# Mutating a helical minibinder against Protein DA1-related 1

A histidine, with a glutamate beside it and a second histidine one helical turn away, marks the binding site on Protein DA1-related 1 from Platanthera zijinensis. All structures and outcomes here are computed, so experiments might tell a different story.

Target sequence: MSCLECFESSIMDIDECQPIYRDIQKFYKGLNMEIDQKIPLHLVESGVIHSKLCNYEIYIIFFLPCRITAGSLLAHEMMHAWLRLNGYKMLDPHVEEGICCVMSYIWLELEMKSDSGSNVASSSSSSSSIPYRKNQRSMFERKLAEYCKYSLKNGKLPIYGDGFREGYAAVLKYGLKNVLNHIKLKRRFPC

Starting binder: MSLREIIDEMRREIRQSGDADEAEEKATPIIEKVKDPEMKRLLFFFAIDLAGTFKLRQEEKKRR

Modelled complex:
Amino acid sequence: MSCLECFESSIMDIDECQPIYRDIQKFYKGLNMEIDQKIPLHLVESGVIHSKLCNYEIYIIFFLPCRITAGSLLAHEMMHAWLRLNGYKMLDPHVEEGICCVMSYIWLELEMKSDSGSNVASSSSSSSSIPYRKNQRSMFERKLAEYCKYSLKNGKLPIYGDGFREGYAAVLKYGLKNVLNHIKLKRRFPC
Amino acid sequence: MSLREIIDEMRREIRQSGDADEAEEKATPIIEKVKDPEMKRLLFFFAIDLAGTFKLRQEEKKRR
Repeated sequence: MSCLECFESSIMDIDECQPIYRDIQKFYKGLNMEIDQKIPLHLVESGVIHSKLCNYEIYIIFFLPCRITAGSLLAHEMMHAWLRLNGYKMLDPHVEEGICCVMSYIWLELEMKSDSGSNVASSSSSSSSIPYRKNQRSMFERKLAEYCKYSLKNGKLPIYGDGFREGYAAVLKYGLKNVLNHIKLKRRFPC
Repeated sequence: MSLREIIDEMRREIRQSGDADEAEEKATPIIEKVKDPEMKRLLFFFAIDLAGTFKLRQEEKKRR
């Protein structure tokens, strides 16, 4: 019952998670929020969970997530790890989950932007841009990414939905770095 | 309730839903029953994935 684009977007094993994980690492590095620690990835089938130690473990439900949704989850979970490694403590759930959801949203925005500024187009062979795997699969993944963004903005679960809306508004107004600095000092989003 | 049972219940609700908004609305109480915060986050994103792919499959059928 799944279409070809849906099947080709699905995570089939843990090895397929590694490219996504590297993309998320690059995303955080580009924001000057590099995470140097190795964070283990686990596939979850039966609810076997996890570490509470100094390392934050990331879990992916292997069965069905499309790569775009897995990336959203990883961006969210990596933000939890970043907060722990950078001394953020005792945040209210709506603040912590909110800023983590904002990171998923920002990643979805950036992932779906065309690479029109890249030197790939400078070869004047845009028709020969066959290696555009991100761009080719963007029809299904773009629509799924737009749905993911919609769900984050309109979520009914308070700590995710209300937290996202407050956090995203703050980031739009002050920028991500200023919001993060404010959270570290005041444990709340800036007004 | 095991993770597999939760996932199976979510699939049933989504499969019976008329659209993605209804699917997510039906998934919400299932997610709220989960006590473990980390499992709740996984299921939150999983529900988005299922509802979103359901919507896209329906749009694909109408496009034909």

The 64-residue binder meets the target mainly through helix 3, with further contacts from helices 1 and 2. The histidine, target His76, lies against binder Arg41 and Phe45. Every mutation is in the binder, and each variant is built on the best design so far, initially the starting design.

## Variant 1: p.Leu3Asn and p.Gly52Trp

With p.Leu3Asn and p.Gly52Trp, the binder scores far below the starting design. In helix 1, Asn3 loses leucine's packing on target Val44, Ser46 and Gly47. In helix 3, Trp52 meets target Tyr147 and Tyr150 and hydrogen-bonds to Ser151, but the pose shifts and binder Ala20 and Glu24 lose Tyr147. The bulky ring may gain its contacts by displacing others.

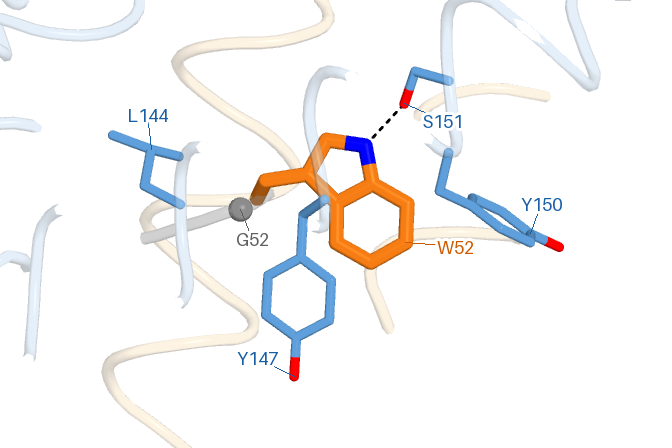
The p.Gly52Trp site, with the old residue gray, the new one orange, and target Leu144, Tyr147, Tyr150 and Ser151 blue. Each close-up shows one of several predicted models, with close polar atoms joined by dashes; the text goes by what most predictions agree on, which may be fewer bonds.

## Variant 2: p.Met39Phe and p.Arg41Tyr

Predicted affinity decreases sharply with p.Met39Phe and p.Arg41Tyr, both in helix 3. Phe39 loses methionine's contacts with target Gly47 and Ile49. Tyr41 hydrogen-bonds to target His76, but its neutral ring cannot replace arginine's salt bridges to Glu77 and Glu97, a likely cost.

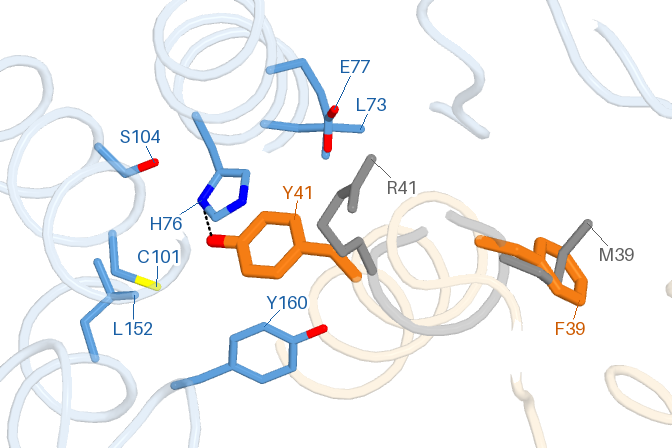
Mutations p.Arg41Tyr and p.Met39Phe, with target Leu73, His76, Glu77 and Tyr160.

## Variant 3: p.Met39Tyr and p.Phe45Leu

Combining p.Met39Tyr and p.Phe45Leu gives a design that scores far below the start. Phe45 originally rests on target Ser72, Leu73 and His76, a surface that leucine may cover less well. No reliable pose emerges, so the new contacts are unknown.

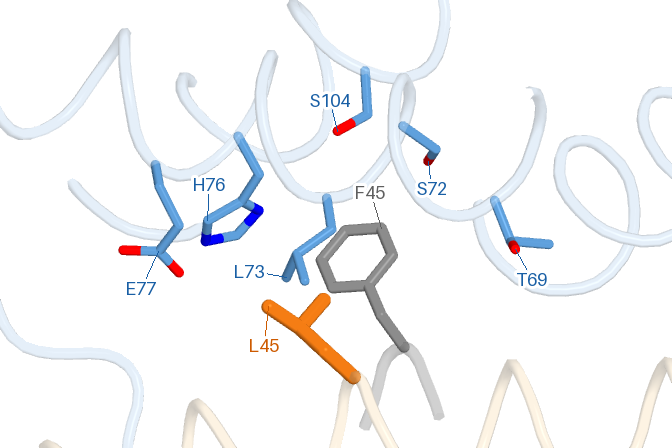
The p.Phe45Leu site, with target Ser72, Leu73 and His76.

## Variant 4: p.Leu3Glu and p.Arg41Met

Together, p.Leu3Glu and p.Arg41Met greatly decrease predicted affinity. Glu3 only grazes the target. Met41 still lies against target His76 and Tyr160, but both salt bridges are gone, suggesting that a long side chain without charge is insufficient here.

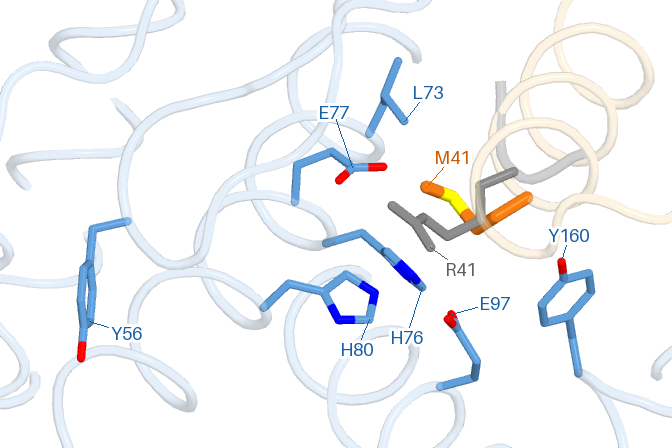
Mutation p.Arg41Met among target His76, Glu77, Glu97 and Tyr160.

## Variant 5: p.Asp49Met and p.Leu56Tyr

The helix 3 pair p.Asp49Met and p.Leu56Tyr scores far below the start. Asp49 sits against target Pro65 and Cys66 and hydrogen-bonds to Thr69, whereas Met49 meets Cys148 and Leu152 in a shifted pose. Tyr56 retains target Phe140 and Lys143 but loses Leu144. Removing a polar anchor may let the helix move.

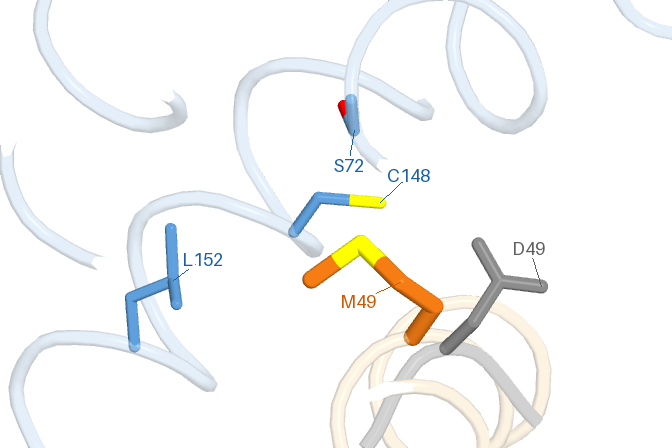
Mutation p.Asp49Met, the old binder overlaid on the new pose, with target Ser72, Cys148 and Leu152.

## Variant 6: p.Leu43Ile and p.Ile48Asp

A large decrease in predicted affinity follows p.Leu43Ile and p.Ile48Asp. Position 43 has little target contact before or after. Ile48, midway along helix 3, covers target Tyr147, Cys148 and Ser151, while Asp48 offers only a hydrogen bond to Ser151. That probably cannot repay lost packing and a partly buried charge.

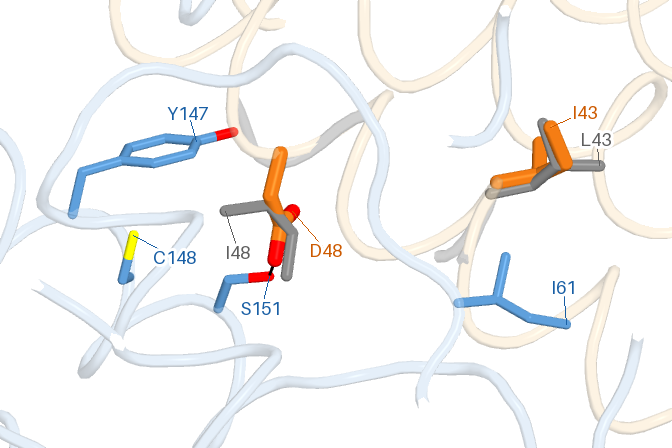
Mutations p.Ile48Asp and p.Leu43Ile, with target Ile61, Tyr147, Cys148 and Ser151.

## Variant 7: p.Asp21Glu and p.Phe45Met

Carrying p.Asp21Glu and p.Phe45Met, the binder scores far below the start and cannot be placed with confidence. Asp21 in helix 2 originally just brushes target Tyr150. Trading the flat Phe45 ring for a flexible chain seems the likelier cause, though the mutations are not separated.

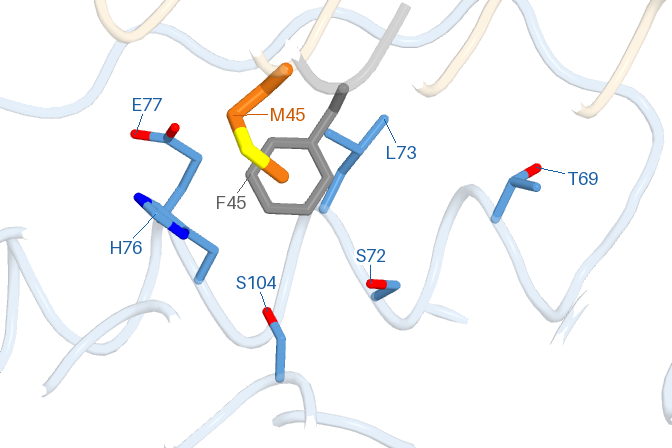
Mutation p.Phe45Met beside target Ser72, Leu73 and His76.

## Variant 8: p.Glu24Val and p.Leu42Val

Introducing p.Glu24Val and p.Leu42Val decreases predicted affinity steeply. In helix 2, valine cannot make Glu24's hydrogen bonds to target Tyr147 and Ser151. In helix 3, Leu42's packing on target Tyr59, Ile61 and Leu73 gives way to glancing contacts. Both valines appear too short.

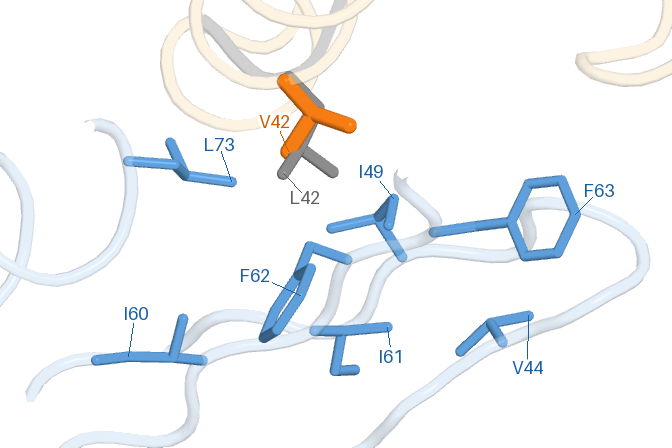
The p.Leu42Val site, with target Ile49, Ile61, Phe63 and Leu73.

## Variant 9: p.Leu42Met and p.Gly52Ser

The design with p.Leu42Met and p.Gly52Ser scores far below the start. Met42 keeps target Tyr59 and Ile61 but loses Leu73. Ser52 presses on target Tyr147, which parts from binder Ala20 and Glu24, as it does with Trp52. Even a small side chain at 52 may disturb this arrangement.

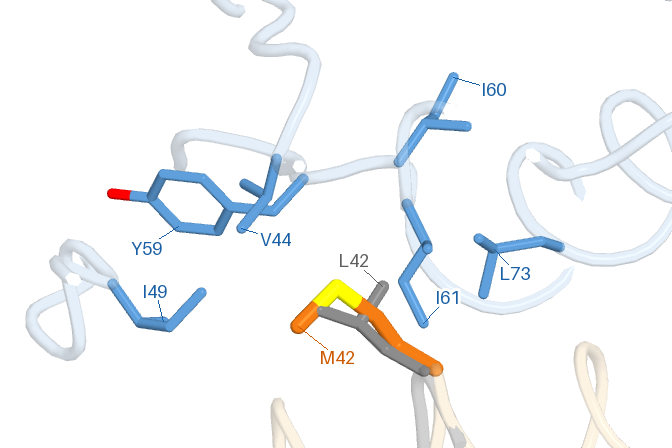
Mutation p.Leu42Met near target Tyr59, Ile61 and Leu73.

## Variant 10: p.Arg4Tyr and p.Ile48Val

Predicted affinity decreases greatly with p.Arg4Tyr and p.Ile48Val. Tyr4 in helix 1 picks up target Ser46 as binder Leu3 loses it. Val48, one carbon smaller than isoleucine, keeps the same partners. The contacts do not explain so large a drop.

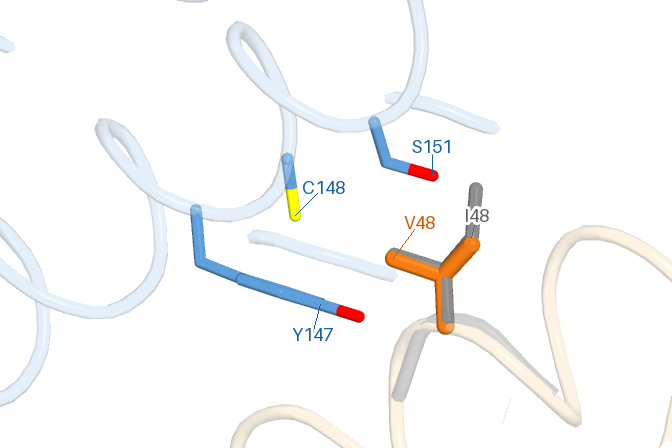
Mutation p.Ile48Val, with target Tyr147, Cys148 and Ser151.

## Variant 11: p.Met39Trp and p.Phe44Val

The pairing of p.Met39Trp and p.Phe44Val scores below the start. Trp39 keeps target Ile49 and exchanges Gly47 for His50. In helix 3, Phe44 spans target Leu152, Leu157 and Tyr160, while Val44 reaches only Tyr160. Valine's modest helix propensity might contribute, but either mutation could be responsible.

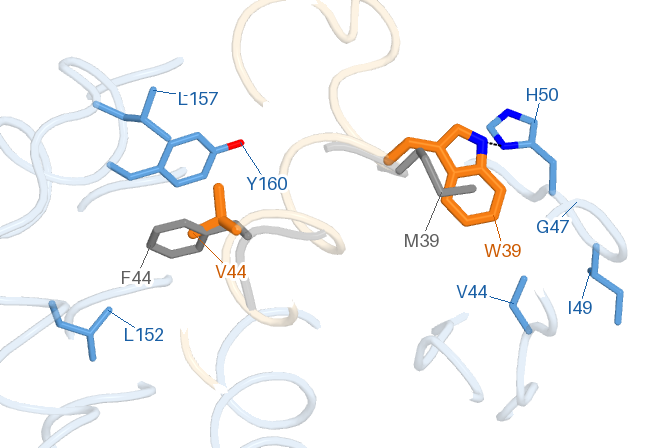
Mutations p.Phe44Val and p.Met39Trp, with target Ile49, His50, Leu152, Leu157 and Tyr160.

## Variant 12: p.Ala20Glu and p.Asp49Lys

With p.Ala20Glu and p.Asp49Lys, predicted affinity decreases sharply, and the pose is uncertain. Ala20 originally lies against target Tyr147, and Asp49 bonds to target Thr69. Longer, charged side chains may fit poorly in either place.

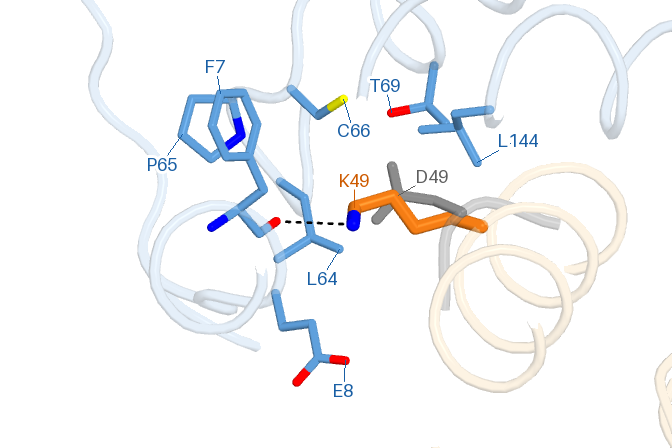
The p.Asp49Lys site, with target Pro65, Cys66 and Thr69.

## Variant 13: p.Glu38Arg and p.Arg41Lys

The binder bearing p.Glu38Arg and p.Arg41Lys scores far below the start. Position 38 stays at the interface's edge. Lys41 preserves the salt bridges to target Glu77 and Glu97 and hydrogen-bonds to His80, but packs only against His76, losing Tyr160. Arginine's broad guanidinium group may therefore matter for shape as well as charge.

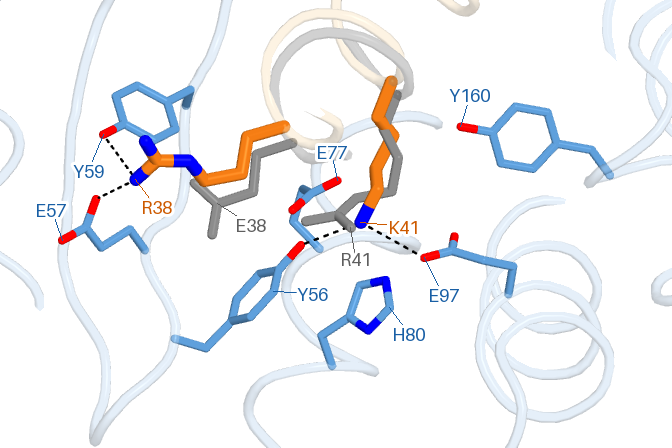
Mutations p.Arg41Lys and p.Glu38Arg, with target Tyr59, Glu77, His80, Glu97 and Tyr160.

## Variant 14: p.Phe44Leu and p.Glu59Asp

With p.Phe44Leu and p.Glu59Asp, predicted affinity increases over the start. Leu44 retains only target Tyr160, and Asp59, late in helix 3, loses a faint contact with target Lys143. Binder Arg41 gains a hydrogen bond to target His80, while binder Leu42 loses target Tyr59 and Leu73.

Val44 has the same lone partner, so contacts do not readily explain the gain; leucine may suit the helix better. Both mutations carry forward in the new best design so far.

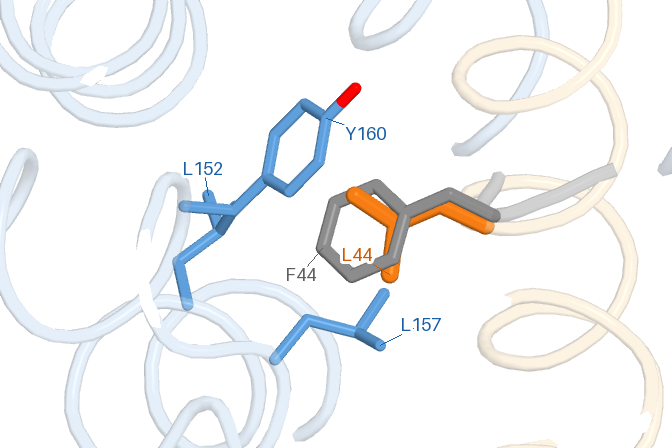
Mutation p.Phe44Leu, with target Leu152, Leu157 and Tyr160.

## Variant 15: p.Ile48Met and p.Gly52Ile

After p.Ile48Met and p.Gly52Ile, the binder scores far below the best design so far and has no dependable pose. These positions lie one turn apart near target Tyr147, so reshaping one and enlarging the other may crowd that ring.

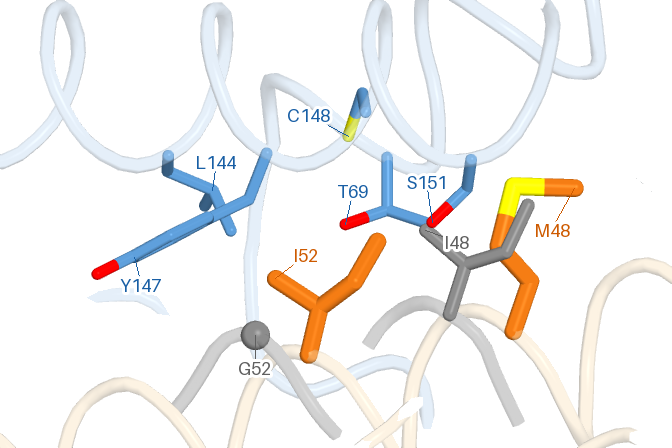
Mutations p.Ile48Met and p.Gly52Ile, with target Leu144, Tyr147, Cys148 and Ser151.

## Variant 16: p.Arg4Gln and p.Asp49His

Adding p.Arg4Gln and p.Asp49His gives a variant that scores above the best design so far. Arg4 only skims target Glu45, and Gln4 has no lasting contact. His49 keeps aspartate's hydrogen bond to target Thr69 and its packing on Pro65, exchanging Cys66 for Leu64. A ring that can both hydrogen-bond and pack may suit this partly nonpolar patch, although neither mutation is tested alone. Both carry forward.

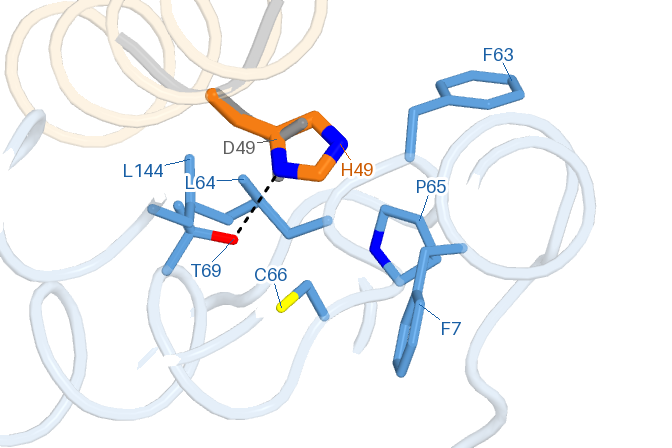
The p.Asp49His site, with target Leu64, Pro65, Cys66 and Thr69.

## Variant 17: p.Ile31Arg and p.Leu44Lys

Relative to the best design so far, p.Ile31Arg and p.Leu44Lys greatly decrease predicted affinity. Ile31 in helix 2 contacts target Leu157, and Leu44 contacts target Tyr160. Charges probably suit these hydrophobic contacts poorly, but the new pose is too uncertain to tell.

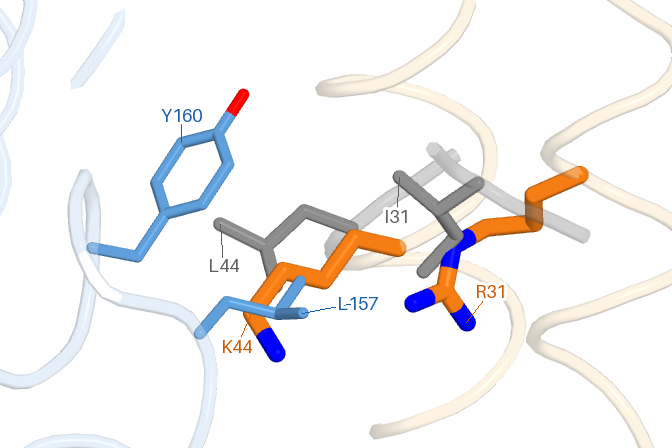
Mutations p.Leu44Lys and p.Ile31Arg, with target Leu157 and Tyr160.

## Variant 18: p.Glu24Ala and p.Phe45His

The combination of p.Glu24Ala and p.Phe45His scores far below the best design so far. Ala24 gives up the hydrogen bonds to target Tyr147 and Ser151. His45 keeps target Ser72, Leu73 and His76 and adds a hydrogen bond to Ser72, but loses Ser104. The missing glutamate, the more polar ring, or both may account for the drop.

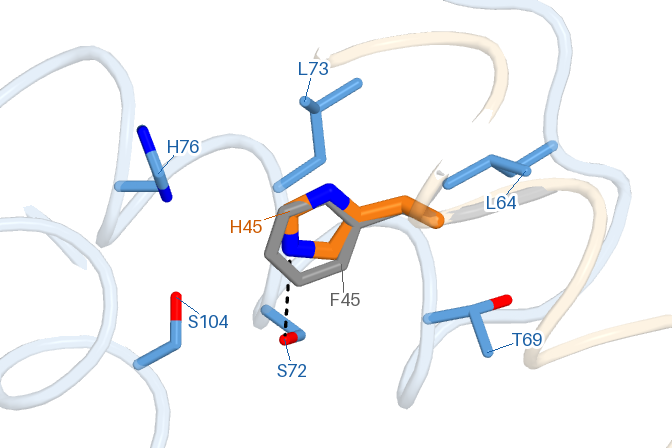
Mutation p.Phe45His among target Ser72, Leu73, His76 and Ser104.

## The final design and what the predictions favor

Variant 16 is the best overall, carrying p.Arg4Gln, p.Phe44Leu, p.Asp49His and p.Glu59Asp. It scores above the start, and its interface is predicted with confidence.

Final binder: MSLQEIIDEMRREIRQSGDADEAEEKATPIIEKVKDPEMKRLLLFFAIHLAGTFKLRQDEKKRR

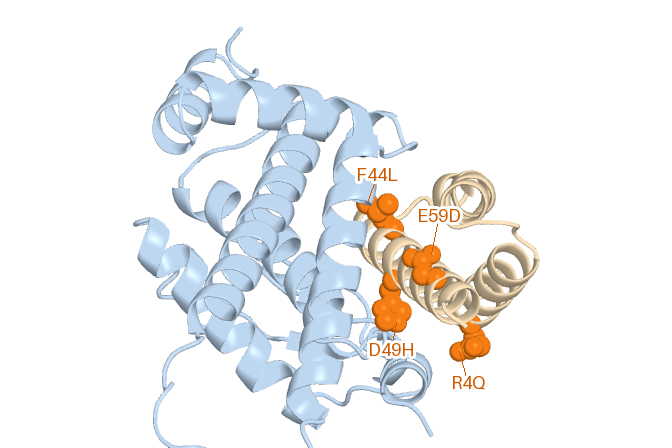
The final complex, with the target pale blue, the binder pale orange and side chains that differ from the start as orange spheres.

Because the mutations come in pairs, preferences at single positions are inferences. The predictions favor an interface carried by binder helix 3: arginine at 41 to pair with target Glu77 and Glu97, phenylalanine at 45 against target Leu73 and His76, and isoleucine at 48 against target Tyr147 and Cys148. They also favor leucine at 44 and, at 49, a side chain such as histidine that hydrogen-bonds to target Thr69.

Around this core, the favored binders keep Leu42, a hydrophobic residue at 31 for target Leu157, and glutamate at 24 to bond with target Tyr147 and Ser151. The predictions disfavor replacing binder Arg41 or Phe45, even conservatively, putting charge at 31, 44 or 48, and adding bulk at Gly52, where new contacts can come at the expense of existing ones.